# Designing a minibinder for a PadR regulator

The target is the transcription regulator PadR N-terminal domain-containing protein from Bacillota.

Target sequence: MPREQFQNLTEPMYYILISLIEERCGVDIMASVEEISKGRVKVGPGTLYALLGRFEKEGIIRETEVVGRKRSYIITNKGLEILKDEYNRLILLVEDGKSFLGGYNNGIGK

Starting binder: NKKMKKILKLIRKYLGPFLSEEALREFEIFVRVMFEKPNFTFDDFYELQYLYKDPEEREAFEKFLDEVEKVFKQ

Co-folded model of the target and the binder:
């Protein structure tokens, strides 16, 4: 039976996993998500640590060595596969819509 | 559980005047999630002080941390 728990990532999940391609502590994850998304996605500590716990339980990320008083995390090979699959899915969505929407910079006629 | 209830009250007392309701809700969720972790410690709260850069919020958070540390000193 397929075990497709993360076939479609939410935007917070997507950016959190991207930020964890490199080892980061929780505060740095929140900062990285905001920076990578250009301010469009902001993740609070409650939402972050709930998702980190879920990702850990599913083997998508792992906790690394504590430096100072900070827990750090990094994406696993399983997590990287899930992230790449989501990236490819999004590419297909953009490609499918391209001929109907005239490119993503075409305004709605405001 | 009793420590969690104390910390949740401390959030409202010390952070409530300075944080938005959304930020308070996020931090309350953080507390509930962290009390489910088997190796949760005061250090997990300490890390969050670097999240708050506004001077008034930062000062409020430092006072909050002082009280939380007392809860963990059992």
């Amino acid at each position: 039976m397929p075990r497709e728990q993360f076939q479609n990532l939410t935007e917070p999940m997507y950016y959190i996993l991207i930020s964890l391609i490199e080892e980061r502590c929780g505060v740095d994850i929140m900062a990285s998500v905001e920076e990578i998304s250009k301010g469009r996605v902001k993740v609070g500590p409650g939402t972050l640590y709930a998702l980190l716990g879920r990702f850990e339980k599913e083997g998508i990320i792992r906790e690394t060595e504590v430096v100072g008083r900070k827990r750090s995390y990094i994406i696993t090979n399983k997590g990287l596969e899930i992230l790449k699959d989501e990236y490819n899915r999004l590419i297909l969505l953009v490609e499918d819509g391209k001929s109907f929407l005239g490119g993503y910079n075409n305004g709605i006629g405001k | 559980n009793k420590k969690m209830k104390k910390i949740l009250k401390l959030i409202r007392k010390y952070l409530g005047p300075f944080l938005s309701e959304e930020a308070l809700r996020e931090f309350e969720i953080f507390v509930r999630v962290m009390f489910e972790k088997p190796n949760f410690t005061f250090d997990d709260f300490y890390e969050l002080q670097y999240l708050y850069k506004d001077p008034e919020e930062r000062e409020a958070f430092e006072k909050f941390l002082d009280e939380v540390e007392k809860v963990f000193k059992q």

All structures here are computed rather than measured, as is every verdict on whether a swap strengthens, weakens or preserves binding.

## Helices 2 and 3 and the target's basic loop

Binder Y50, in helix 3, rests against target K70. Does Y50→E improve predicted binding?

Yes, modelled binding goes up, and this variant becomes the reference, the design on which further swaps are made and judged. E50 forms a salt bridge with target K70. That attraction probably outweighs the nearby negative charge of target D28 and the loss of binder E47's hydrogen bond to target Y49.

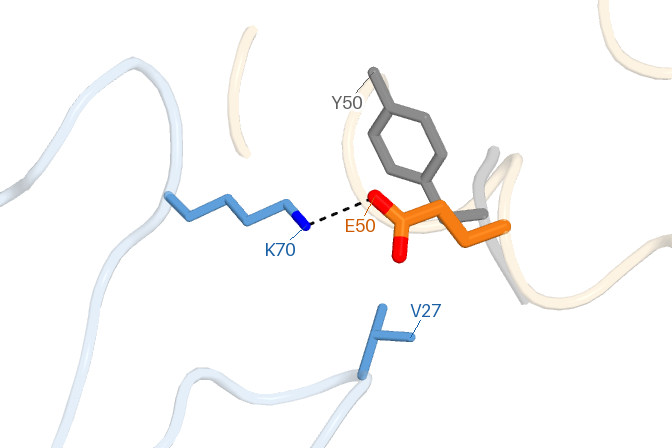
Y50→E, with the old side chain in gray, the new one in orange, and target V27 and K70 in blue. These views use one predicted model apiece and draw its polar contacts as dashes; the text counts only contacts that most of the models share.

Binder F30, in helix 2, lies against target P45 and Y49. In helix 3, D44 pairs with target R71 and L48 touches target P45. What is the likely effect of F30→Q, D44→E and L48→Y together?

A large predicted loss in binding, so the reference stands. The variant cannot be placed reliably on the target. Polar glutamine may suit the proline and tyrosine rings poorly, but no single swap can be blamed.

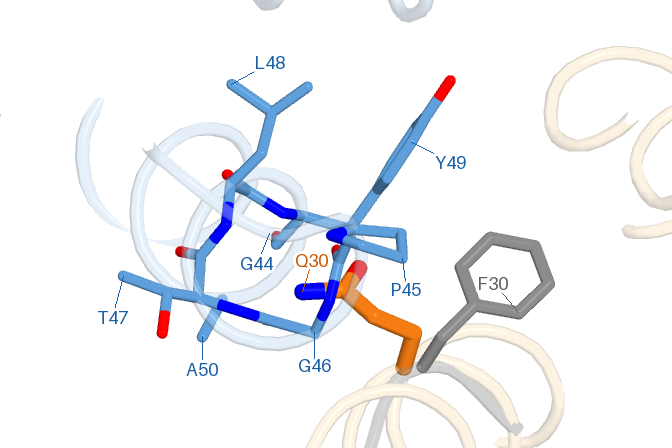
F30→Q near target P45 and Y49, with the variant laid onto the reference's pose.

Binder E26, in helix 2, hydrogen-bonds to target G46 and T47, while F30 covers target P45 and Y49. In helix 3, E47 hydrogen-bonds to the backbone of target G26 and V27. If the reference acquires E26→L, F30→Y and E47→R, which way does binding move?

Sharply downward, the prediction says, and the swaps are dropped. No dependable bound structure emerges. Removing carboxylates that accept backbone hydrogen bonds is one possible cause, though the effects cannot be separated.

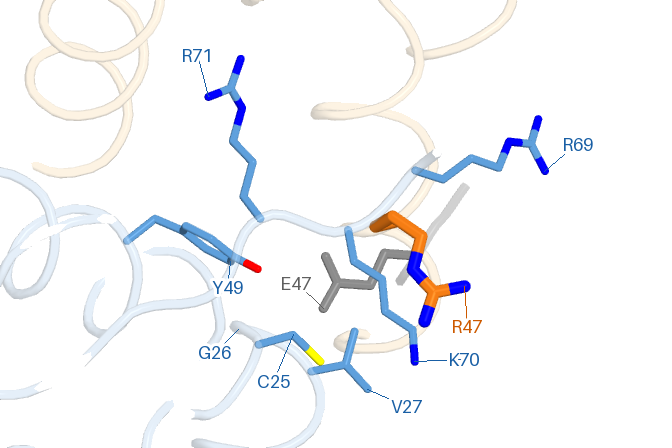
E47→R among target G26, V27, K70 and R71.

Alongside F30's contact with target P45 and Y49, the backbone of binder loop residue N39 hydrogen-bonds to target R71. Binder D43 and D44 form salt bridges with target R69 and R71, respectively. Are F30→M, N39→Y, D43→E and D44→T likely to make the binder stickier?

No, it is predicted to be far less sticky, and the reference is unchanged. Its position on the target is uncertain, so lost aromatic packing and disturbed charge pairing are only guesses at the cause.

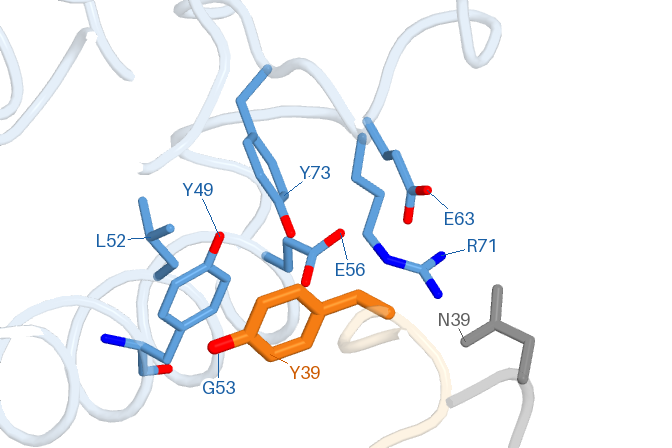
N39→Y near target E56, R71 and Y73, with the variant superimposed on the reference's pose.

Binder D44 pairs its negative charge with target R71. Does D44→N alone make the modelled binder hold on better?

No, predicted binding is much worse, and aspartate stays. N44 only grazes target R71, and binder E47 loses contact with target C25. Asparagine is about the size of aspartate but neutral, which suggests that the charge matters here.

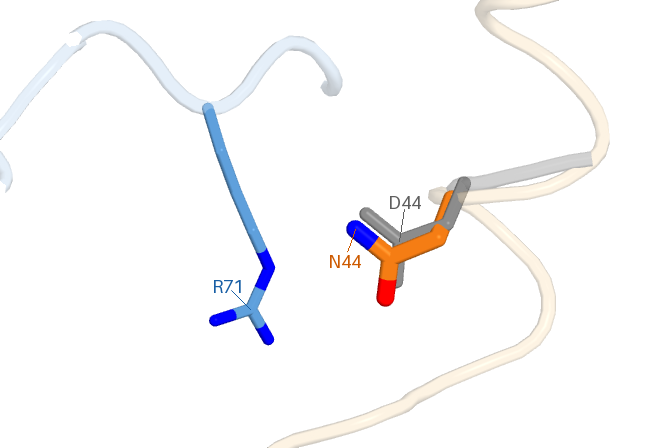
D44→N beside target R71.

## Helix 2 and the loop that follows

Binder I29, in helix 2, sits against target G46. What should we expect from I29→L?

No real change in predicted binding, so the reference is kept. L29 touches the same glycine. With no side chain of its own, glycine exposes backbone that either hydrophobic isomer can apparently cover.

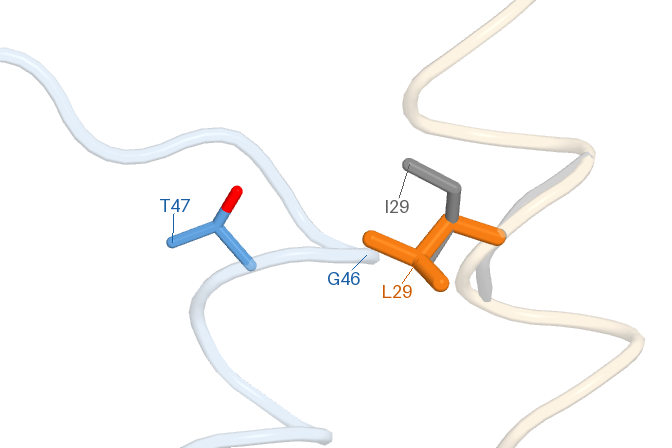
I29→L beside target G46 and T47.

In the binder's loop, K37 makes a salt bridge with target E56, and F40 just brushes target R71. Suppose K37→M and F40→L are combined with I29→L, over target G46. Where does binding go?

Upward, by the prediction, and all three swaps enter the reference. L29 still covers target G46, while M37 gives up the salt bridge and lies against target R71. The backbone of binder P38 gains a hydrogen bond to that arginine, and binder E47 leaves target C25. Since I29→L alone changes little, a better-fitting loop is a plausible reason, but neither loop swap is isolated.

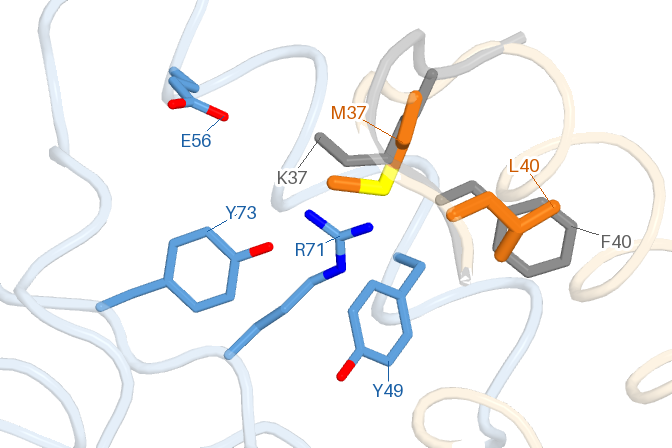
K37→M and F40→L near target Y49, E56, R71 and Y73.

## The outer helices and the central contact face

Binder K5 and K9, in helix 1, and F72, in helix 4, make no lasting contact with the target. Are K5→R, K9→E and F72→L likely to tighten binding?

No, it is predicted to weaken, and the variant is set aside. The new residues also stay off the target. Binder E26 and F27 gain contact with target P45, and M37 shifts from target R71 to G53. Binder M34 loses target Y49, and binder P38 loses its hydrogen bond. These shifts do not clearly explain the result, which may reflect the binder's own fold.

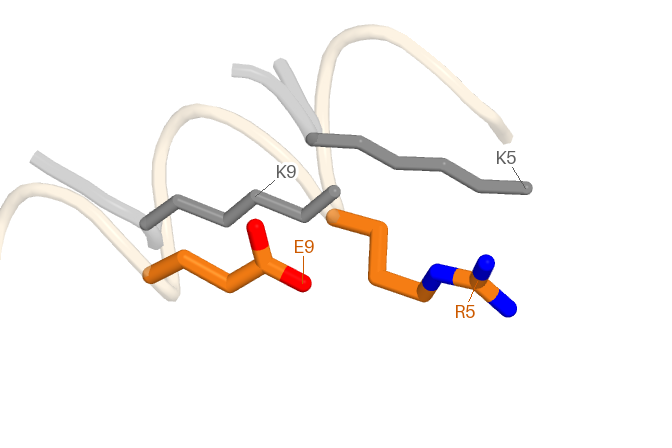
K5→R and K9→E, with no target residue close enough to be drawn.

Binder V33, in helix 2, nestles against target Y49 and A50. D44 pairs with target R71, while binder E47 touches target K70 and E50 forms a salt bridge with it. What is the likely effect of V33→G, D44→S, E47→D and E50→A?

A steep fall in computed binding, so none is kept. No trustworthy docked arrangement is found. Losing D44's charge fits the D44→N result, and glycine may both remove packing and loosen the helix, but each swap's share is unknown.

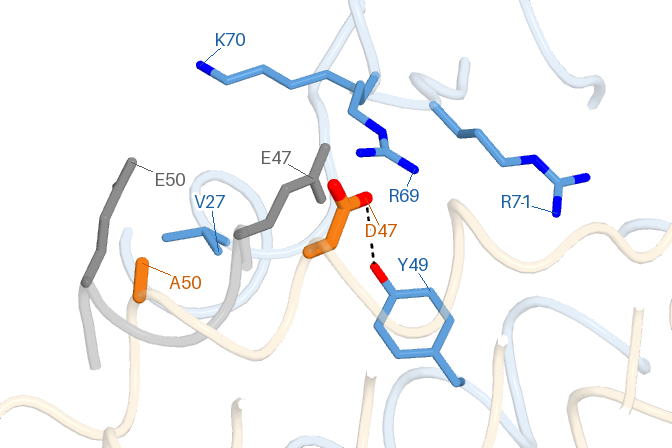
E47→D and E50→A near target V27, R69 and K70.

Binder M34, in helix 2, touches target Y49, whereas K2 in helix 1 and F42 in helix 3 have no regular partner on the target. With K2→R, M34→F and F42→Y, which way would binding move?

Probably nowhere: the prediction stays about level, and the reference remains. F34 makes no persistent target contact, but binder L40 settles against target Y49 and R71. Binder M37 moves to target G53, and target R71 loses the P38 hydrogen bond and its packing with binder D44. The gains and losses may roughly cancel.

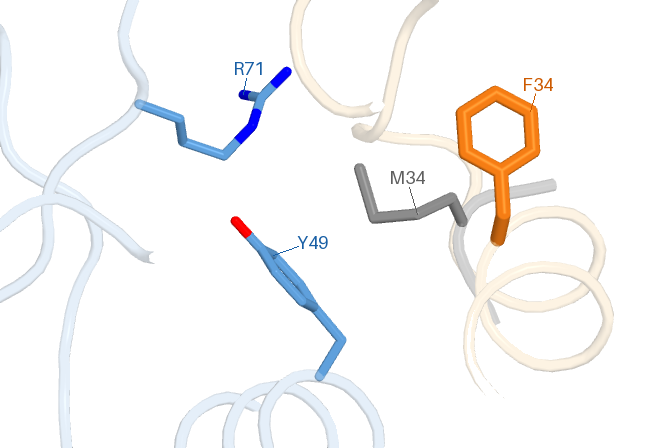
M34→F near target Y49 and R71.

Binder L29 covers target G46, V33 meets target Y49 and A50, L40 skims target R71, and E47 leans on target K70. Are L29→M, V33→L, L40→R and E47→M likely to give a stickier binder?

No, it is expected to be much less sticky, and the swaps are discarded. M29 extends to target T47, L33 keeps valine's partners, and M47 meets target G26 and Y49. R40 hydrogen-bonds to target Y49 but puts positive charge near target R71, which loses its contacts with binder M37 and P38. Binder L51 also leaves target P45. Repulsion and added bulk may both contribute.

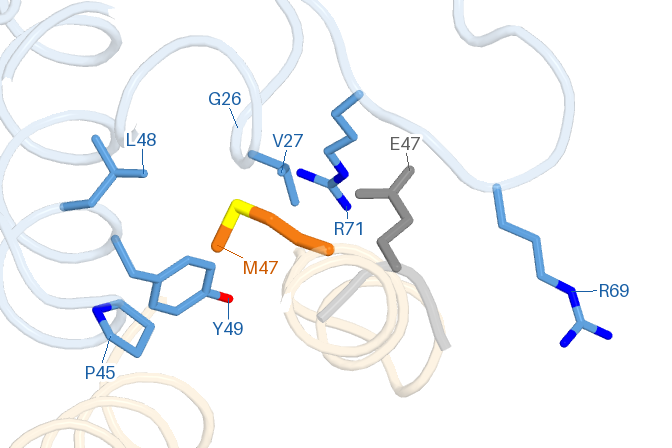
E47→M among target G26, V27 and Y49.

Binder M34 contacts target Y49, while F27 in helix 2 and E57 and E59 in helix 4 do not consistently reach the target. Do F27→L, M34→F, E57→Q and E59→K improve modelled binding?

Yes, predicted binding rises, and this variant is the new reference. L27 lightly touches target P45, and the other new residues have no stable target contact. Binder E26 now rests on target P45, M37 on target G53 and L40 on target Y49. Target R71 loses its packing with binder M37 and D44 and its hydrogen bond to binder P38. Much of this also occurs in the earlier M34→F variant, which brings no gain, so the contacts do not settle the cause.

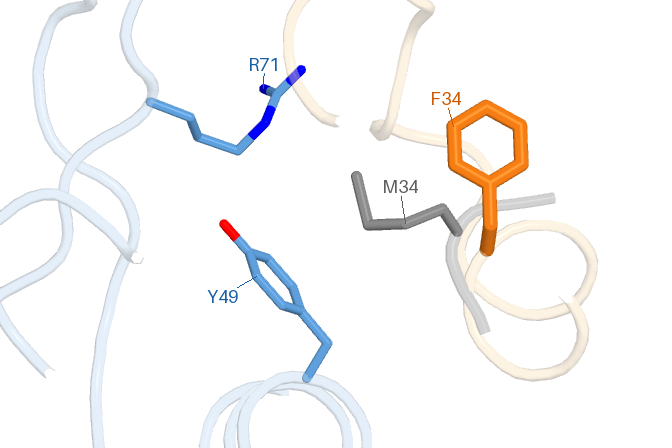
M34→F with target Y49 and R71 alongside.

## Around target P45 and G46

Binder E26 hydrogen-bonds to target G46 and T47, and binder L29, F30 and V33 together cover target P45, G46, Y49 and A50. What is likely to follow from E26→L, L29→H, F30→M and V33→Q?

A large loss in predicted binding, leaving the reference in place. The variant finds no convincing seat on the target. It puts a nonpolar group at a hydrogen-bonding site and polar groups on a largely nonpolar patch, which is probably a poor match.

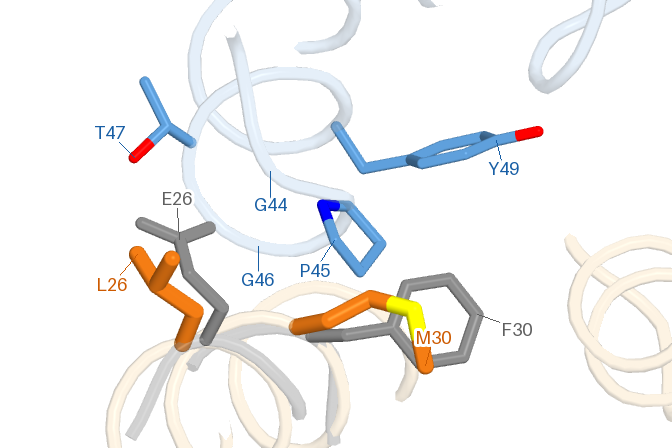
E26→L and F30→M near target P45, G46, T47 and Y49, with the variant overlaid on the reference's pose.

Binder E26 lies against target G44 and P45, and hydrogen-bonds to the backbone of target G46 and T47 as well as that threonine's side chain. If E26→K is the only swap, where does binding move?

Far downward in the prediction, so glutamate stays. K26 scarcely reaches target G46, and the hydrogen bonds are gone. The start of a helix exposes backbone NH groups and a partial positive charge, so glutamate probably caps this target helix in a way lysine cannot.

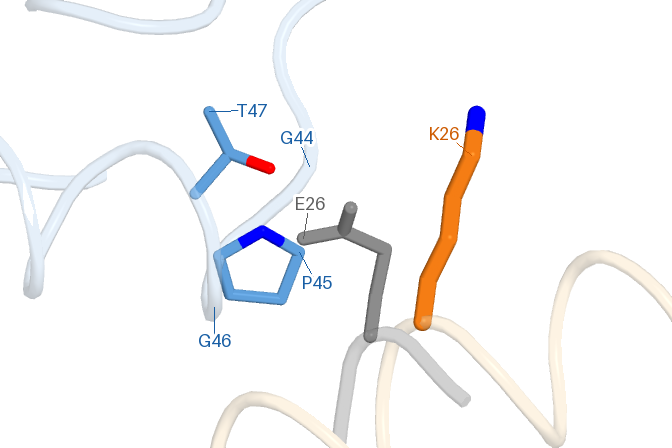
E26→K beside target G44, P45, G46 and T47.

## The binder's loop and helix 3

Binder L40 lies against target Y49 and R71. Is L40→V likely to strengthen the binder's hold?

No, a weaker hold is predicted, and leucine is retained. V40 loses target Y49 and makes only glancing contact with target R71. Valine seems too short to fill this space.

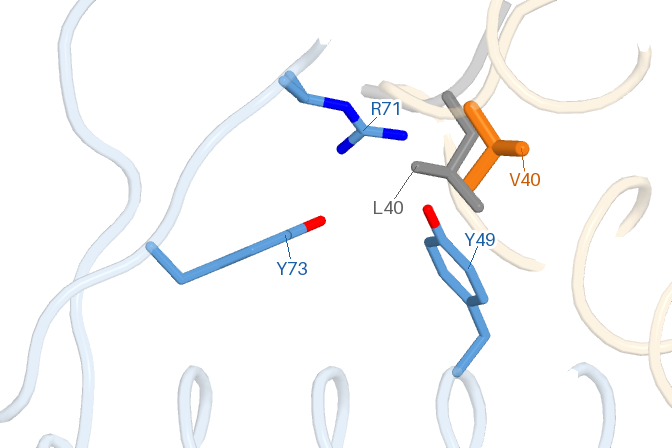
L40→V near target Y49, R71 and Y73.

Binder E47 touches target C25, V27 and K70 and hydrogen-bonds to the backbone of target G26 and V27. Does E47→M alone raise predicted binding?

No, computed binding stays about the same, and the reference keeps E47. M47 lies along target R69 and K70, while binder E50 loses its salt bridge to that lysine. New packing may make up for the lost polar interactions, so a charge at position 47 appears dispensable in this setting.

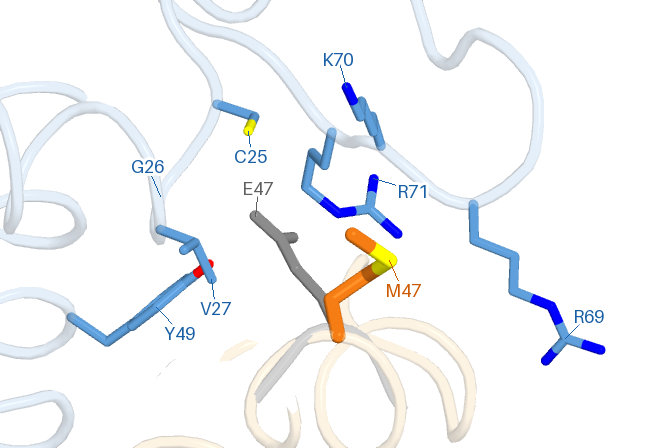
E47→M among target C25, V27, R69 and K70.

Binder M37 touches target G53, and E47 engages the backbone of target G26 and V27. Binder L48 and L51 meet target P45, with L51 also reaching target V27 and M30. What is the likely effect of M37→K, E47→D, L48→R and L51→D?

A severe drop in predicted binding, and the variant is not adopted. Its bound structure is too uncertain to read contacts from. Placing charges against a hydrophobic patch is a reasonable suspect, although neither leucine swap is tested alone.

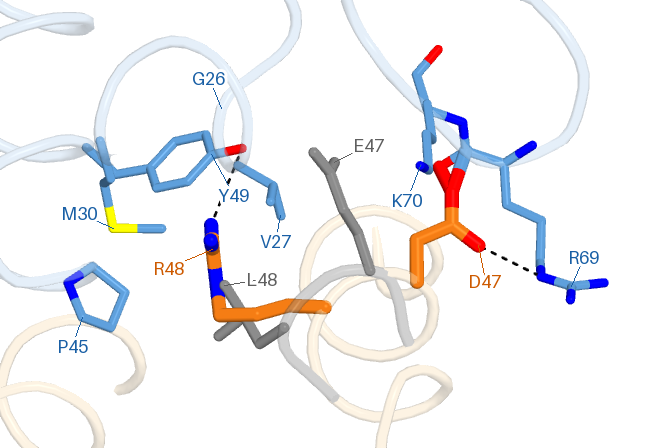
E47→D and L48→R near target V27, M30, P45 and Y49.

## The whole interface

The best design carries F27→L, I29→L, M34→F, K37→M, F40→L, Y50→E, E57→Q and E59→K. It is predicted to bind far better than the starting binder, and its interface is modelled with confidence.

Final binder: NKKMKKILKLIRKYLGPFLSEEALRELELFVRVFFEMPNLTFDDFYELQELYKDPEQRKAFEKFLDEVEKVFKQ

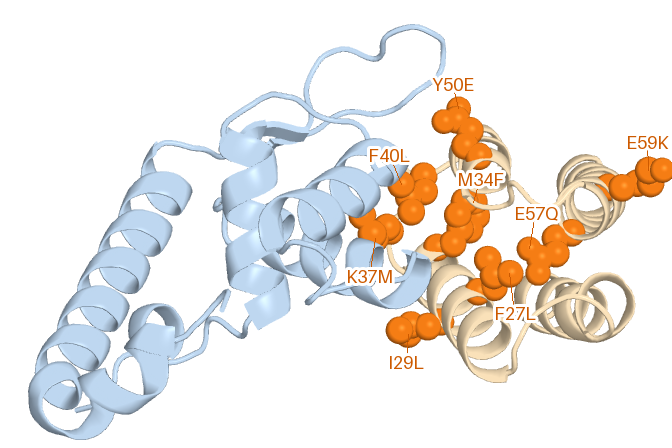
The final complex, with the target in pale blue, the binder in pale orange and side chains that differ from the start as orange spheres.

The predictions favor acidic side chains most clearly at binder E26, against target G46 and T47, and at binder D44, against target R71. Glutamate is also preferred to tyrosine at binder position 50, beside target K70. Binder D43 pairs with target R69, though it is never tested alone.

They also favor hydrophobic packing. Binder L29, F30 and V33 cover target P45, G46, Y49 and A50, while binder L48 and L51 cover the patch of target V27, M30 and P45. Support for these comes mostly from combined swaps. In the binder's loop, M37 meets target G53, and position 40 does better with leucine's reach than with valine. Position 29 accepts isoleucine or leucine, and position 47 accepts glutamate or methionine.

The predictions argue against reversing the charge at binder position 26, neutralizing 44 or shortening 40. More tentatively, they disfavor polar or charged residues on the hydrophobic contact face and positive charge beside target R71.